# Mutating a nanobody against a DUF5339 domain-containing protein

The target is a DUF5339 domain-containing protein from Morganellaceae.

Target sequence: MKRLLLAFCLTPVLAMAENAPLNISELANDYCEITGQTLSEAYSTNKTNSELTQATIAKLKSENVDLKQLETLESDLRQNLATAIDAIRSNKSNFANEADFQKSLNDSISACKLQTELLLNKS

Starting nanobody, numbered sequentially along the chain: EVQLVESGGGLVQPGGSLRLSCAASGRILLFSTMGWYRQAPGKGRELVAGIQGGVGITGYADSVKGRFTISRDNAKNTLYLQMNSLRPEDTAVYYCAFSRKARDFDDPDAFDYWGQGTLVTVSS

Modelled complex:
Amino acid sequence: MKRLLLAFCLTPVLAMAENAPLNISELANDYCEITGQTLSEAYSTNKTNSELTQATIAKLKSENVDLKQLETLESDLRQNLATAIDAIRSNKSNFANEADFQKSLNDSISACKLQTELLLNKS
Amino acid sequence: EVQLVESGGGLVQPGGSLRLSCAASGRILLFSTMGWYRQAPGKGRELVAGIQGGVGITGYADSVKGRFTISRDNAKNTLYLQMNSLRPEDTAVYYCAFSRKARDFDDPDAFDYWGQGTLVTVSS
Repeated sequence: MKRLLLAFCLTPVLAMAENAPLNISELANDYCEITGQTLSEAYSTNKTNSELTQATIAKLKSENVDLKQLETLESDLRQNLATAIDAIRSNKSNFANEADFQKSLNDSISACKLQTELLLNKS
Repeated sequence: EVQLVESGGGLVQPGGSLRLSCAASGRILLFSTMGWYRQAPGKGRELVAGIQGGVGITGYADSVKGRFTISRDNAKNTLYLQMNSLRPEDTAVYYCAFSRKARDFDDPDAFDYWGQGTLVTVSS
């Protein structure tokens, strides 16, 4: 039937260790692009849900994207990613082709960045 | 804390159109599940349409496919339901529903927040 997606977004790598000012735009960009790439691969590859989810969490950590700043538990993000990947794969027919899917994904990434910046600005 | 306020209900003749709005206040997260449910007198609540965050995957009850369209405006935190070709059996109180997490539309118990409802009456 239908499935739902959520993504949460996080910070640039080095600023937190030195108490540098938070770069909200970079955090939003990194989180949304990394989670967005996972959704792209859900559509275009045969990687398992577990492989995609684990790779996403590892990438967020390697880029020092701090989920606590997004008020997000890692366990909740893992569940949201898993649900979103399943929803995409069960609903590929909602998209005419990969270009149509990618257009929708790009719109969602843009919305992710906007919502993440709004969250962080309310600090 | 999320608060949902529906509007746009009213009395309409069969074949007419209405557009429902659900203004959300508070923090709407990207993965949030949103949807429209309805409840006719003496009946349970049933899913009308849902929309996922992320890539915007939508789902509809069979009874409304082709006639109703769900959409959202992320900048305004507002969910919409465009209802065309309305029928007397569409008469119900329509509720906006929200979950902070990615959820299956088929499970109404998955929704954390509900609006107060807006009445739609389709009658000559």

All structures and binding effects described here are inferred by computation, not observed in experiments.

## R103G

In the R103G mutant, predicted binding is about as strong as in the template, the best design so far. Arg103 in the binder's CDR3 has no stable target contact, and glycine only grazes the target's Thr83, so the long side chain appears dispensable. The starting design remains the template.

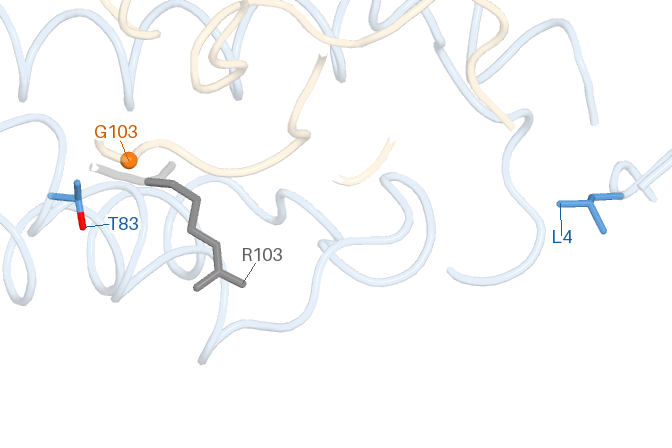
R103G near target Leu4 and Thr83, with the old side chain in gray, the new one in orange and target residues in blue. The close-ups each come from a single predicted structure, whose polar contacts are dashed; only those that persist from model to model count as bonds in the text.

## R27N and R100G

By the model's reckoning, the R27N/R100G mutant is a weaker binder than the template. In CDR1, Arg27 forms a salt bridge with target Glu71 and rests against Leu119, whereas the short, neutral asparagine holds neither. Position 100 in CDR3 makes no lasting contact as either residue. The lost Arg27 contacts may contribute, but the pose also changes and the two mutations cannot be separated. Both are dropped.

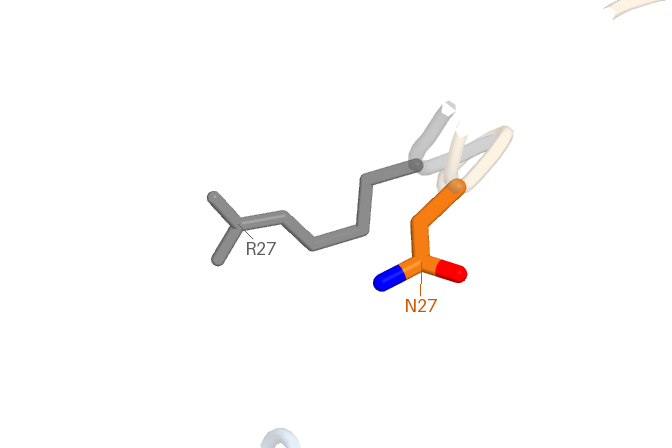
R27N, with the old binder laid onto the new pose and no target residue close enough to be drawn.

## V55I

With V55I, predicted binding gets much worse. Val55 in CDR2 sits among the target's hydrophobic Ile88, Phe95, Phe101 and Leu105. Isoleucine keeps the nonpolar character and adds just one carbon, yet the model can no longer place the binder reliably. A mismatch of shape is possible, though there are no dependable contacts to confirm it. Valine stays.

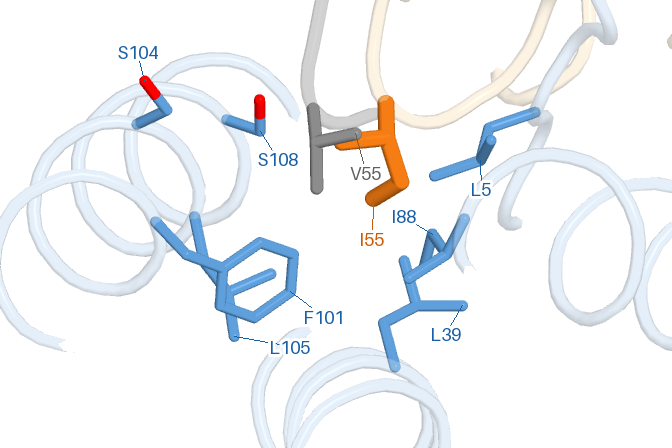
V55I laid onto the earlier design's pose, with target residues including Ile88, Phe101 and Leu105.

## F105L

The interface of the F105L mutant is likely far worse than that of the template. The binder's Phe105, in CDR3, has no persistent contact with the target, yet leucine leaves the pose uncertain. Contacts do not explain this, although the ring may support the loop's conformation. The mutation is discarded.

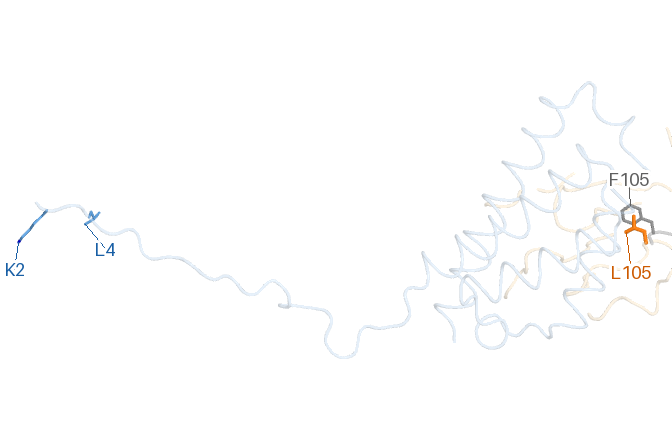
F105L with target Lys2 and Leu4.

## V55T and R103Q

In the V55T/R103Q mutant, predicted binding is weaker than in the template, and no reliable pose emerges. Threonine resembles valine in shape but would bring a hydroxyl into the target's hydrophobic patch around Ile88 and Leu105. Since binder position 103 tolerates glycine, V55T is the likelier cause, though it is not tested alone. Neither mutation is kept.

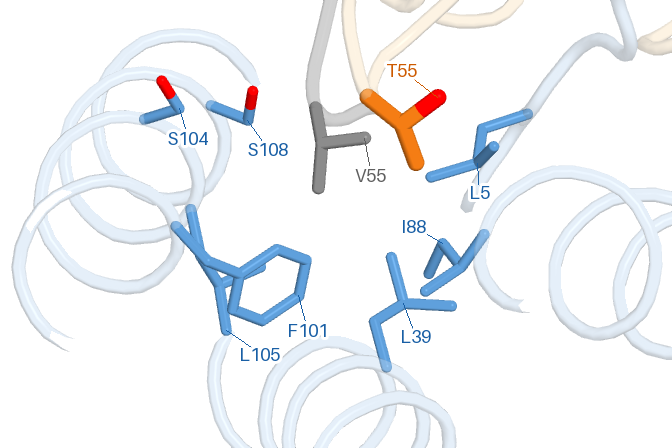
V55T laid onto the earlier design's pose, with target residues including Ile88, Phe101 and Leu105.

## L30F

The model rates the L30F mutant a stronger binder than the template. Leu30 in CDR1 packs only against target Cys112, while phenylalanine also reaches Leu39 and Ser108. The pose shifts, and the binder's Val55 gains a contact with target Ser104. The broad ring probably covers this helical surface more fully. This mutant becomes the template.

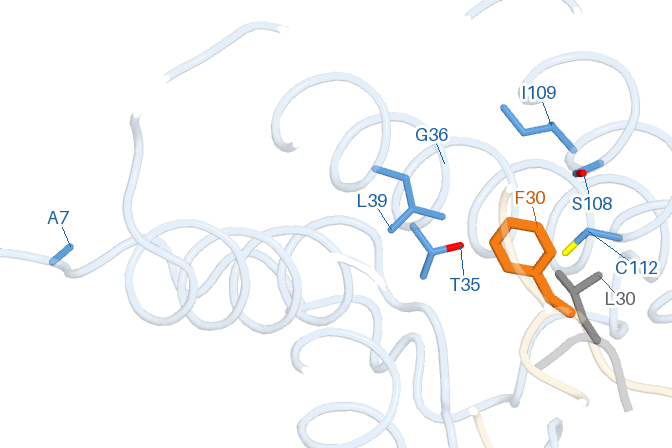
L30F with target residues including Leu39, Ser108 and Cys112.

## F30Y and F31Y

When F30Y and F31Y are combined, predicted binding falls sharply. The binder's Phe30 lies against target Leu39, Ser108 and Cys112, and its neighbour Phe31 against Leu77, Asn80, Leu81 and Ala84. With two tyrosines, the binder has no dependable placement. One or both added hydroxyls may lack room or a hydrogen-bonding partner. Both phenylalanines are retained.

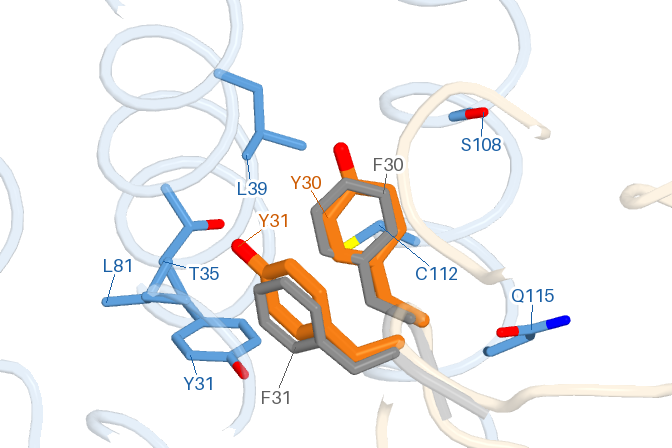
F30Y and F31Y with target residues including Leu39, Leu81, Ser108 and Cys112.

## I57L

The I57L interface is likely much poorer than the template's. In CDR2, Ile57 packs against the target's Ala87, Asn91 and Phe95, and leucine touches the same residues. The contacts therefore do not account for the loss; the different branching may affect the fit or the loop backbone. Isoleucine stays.

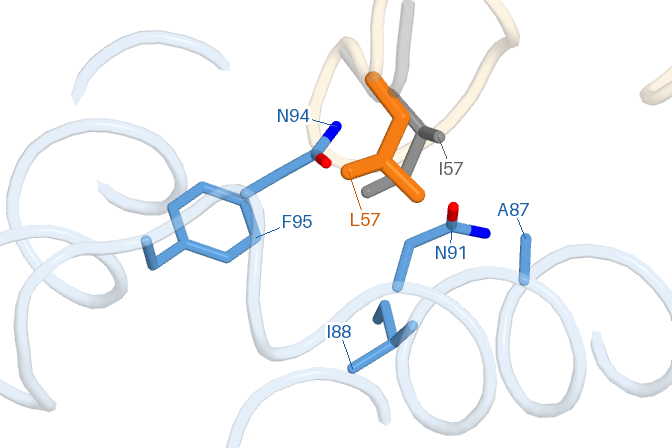
I57L with target residues including Ala87, Asn91 and Phe95.

## R27N and G54T

In the R27N/G54T mutant, binding is expected to be weaker than in the template. Asn27 gives up the arginine's contacts with target Glu71 and Leu119 and only brushes Gln115. In CDR2, Thr54 preserves the glycine's backbone hydrogen bond to target Ser108 and adds packing against Leu39. The binder's Gly53 also gains a backbone bond to Ser108, while Val55 loses Ser104. Both mutants containing R27N fare worse, which casts suspicion on it without isolating it. The template is unchanged.

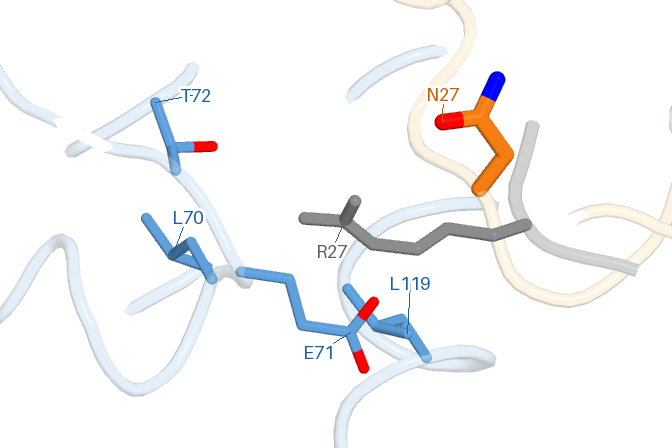
R27N with target Leu70, Glu71, Thr72 and Leu119.

## I57Y

According to the model, the I57Y mutant is a far weaker binder than the template. Tyrosine puts a large ring where isoleucine meets target Ala87, Asn91 and Phe95, and the pose becomes uncertain. Together with I57L, this suggests a site that favors the particular shape of isoleucine, which is kept.

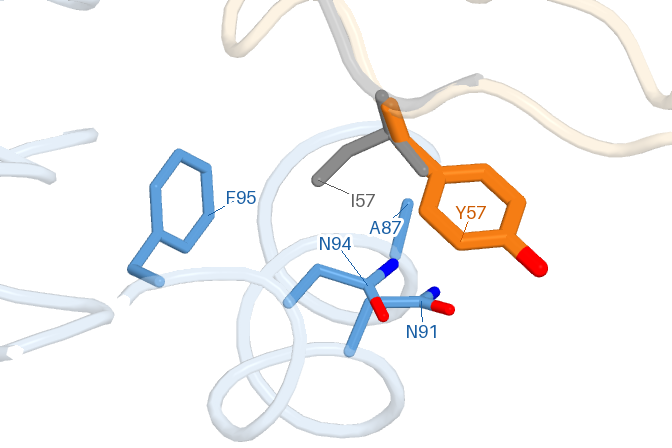
I57Y laid onto the earlier design's pose, with target Ala87, Asn91, Asn94 and Phe95.

## A102P

With A102P, predicted binding deteriorates greatly. Ala102 in CDR3 makes a backbone hydrogen bond to target Asn80 and nestles against Asn80 and Thr83, whereas the proline mutant yields no trustworthy pose. Proline lacks an amide hydrogen and restricts the backbone, and either property could disrupt this contact. Alanine remains.

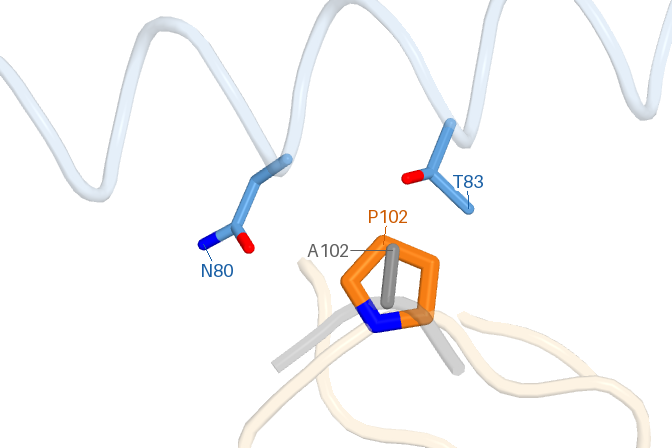
A102P with target Asn80 and Thr83.

## I28F

The I28F interface is likely better than that of the template. Both isoleucine and phenylalanine at this CDR1 position make only slight contact with target Gln115. Next door, the binder's Arg27 gains packing against target Leu118 and loses its salt bridge to Glu71, so that bridge seems inessential. The ring's own contacts do not explain the gain, which may reflect an adjustment of the loop. I28F joins L30F in the template.

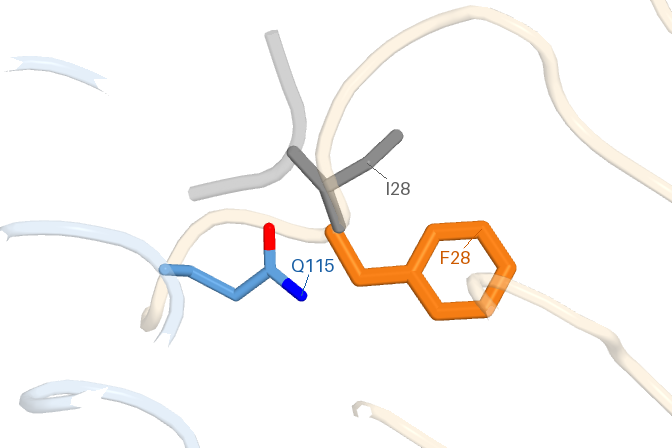
I28F with target Gln115.

## K101R

In the K101R mutant, modelled binding is about as strong as in the template. The binder's Lys101, in CDR3, forms a salt bridge with target Asp76, while arginine instead hydrogen-bonds to Gln79. One polar interaction apparently substitutes for another, and the mutation is not adopted.

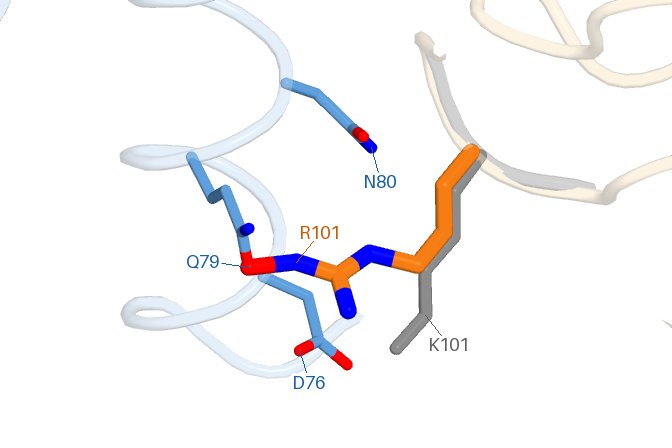
K101R with target Asp76, Gln79 and Asn80.

## V55W and K101M

By the model's estimate, the V55W/K101M mutant is a stronger binder than the template. Trp55 keeps valine's contacts with target Ile88 and Leu105, leaves Phe95, Phe101 and Ser104, and reaches Leu39 and Ala84. Met101 replaces the salt bridge with packing along target Asp76, Gln79 and Asn80.

Elsewhere, the binder's Phe28 settles against target Ala111, Cys112 and Gln115. Meanwhile, Arg27 loses target Leu118, Gly54 its backbone bond to Ser108, and Ile57 its contact with Ala87. Bulk alone evidently does not explain the V55I result, and the flat indole may reach surface that a branched chain cannot. Neither mutation can be credited individually, and both enter the template.

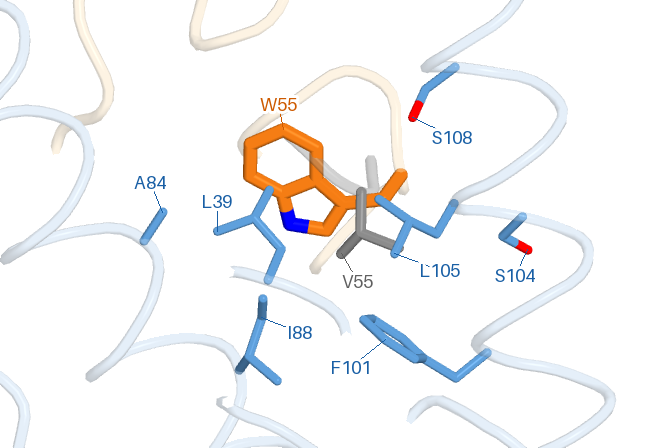
V55W with target residues including Leu39, Ala84, Ile88 and Leu105.

## F30H

With F30H, predicted binding stays about where it was. In the template, Phe30 now packs against target Thr35, Gly36, Leu39, Ser108, Ile109 and Cys112. Histidine keeps Cys112 and hydrogen-bonds to Thr35 and Ser108, while the binder's Phe31 picks up Leu39. These gains plausibly offset the lost packing, so the site can accept a polar ring. Phenylalanine is retained.

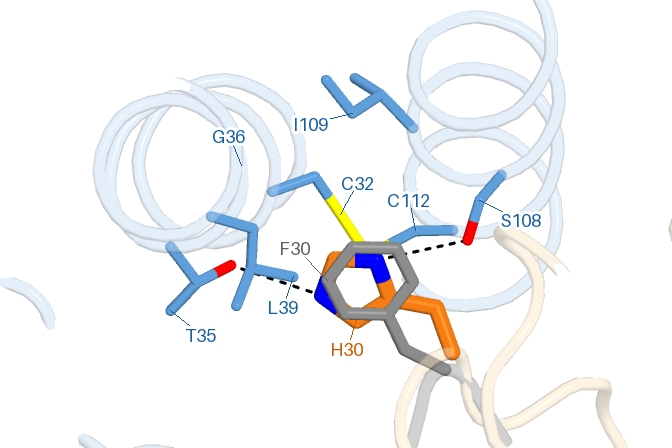
F30H with target residues including Thr35, Leu39, Ser108 and Cys112.

## What the predictions favor against this target

The best design carries I28F, L30F, V55W and K101M. It is predicted to bind far better than the starting nanobody, with a confidently modelled interface.

Final sequence: EVQLVESGGGLVQPGGSLRLSCAASGRFLFFSTMGWYRQAPGKGRELVAGIQGGWGITGYADSVKGRFTISRDNAKNTLYLQMNSLRPEDTAVYYCAFSRMARDFDDPDAFDYWGQGTLVTVSS

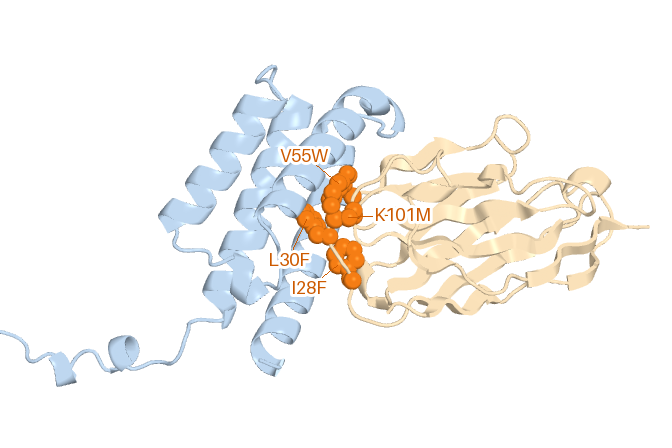
The final complex, with the target in pale blue, the binder in pale orange and side chains that differ from the start as orange spheres.

The predictions favor broad, largely hydrophobic packing against the target's helices. In CDR1, this means phenylalanine at 28 against target Ala111, Cys112 and Gln115, phenylalanine or histidine at 30 between Thr35 and Cys112, and phenylalanine at 31 against Leu77, Asn80, Leu81 and Ala84. Arg27, resting on target Leu119, appears worth keeping.

In CDR2, the favored residues are tryptophan at 55 against target Leu39, Ala84, Ile88 and Leu105, and isoleucine at 57 against Ile88, Asn91 and Phe95. The binder's Thr58 adds hydrogen bonds to target Asn94. In CDR3, Ala102 maintains the backbone bond to target Asn80, and methionine at 101, tested only alongside Trp55, lies along Asp76, Gln79 and Asn80. Neither starting salt bridge appears necessary.

The predictions disfavor isoleucine at binder position 55, leucine or tyrosine at 57, proline at 102 and leucine at 105. Asn27, Thr55 and tyrosines at 30 and 31 also warrant caution, although each appears only in a double mutant. Chemical similarity is a poor guide here, since several of the most conservative mutations bring large predicted losses.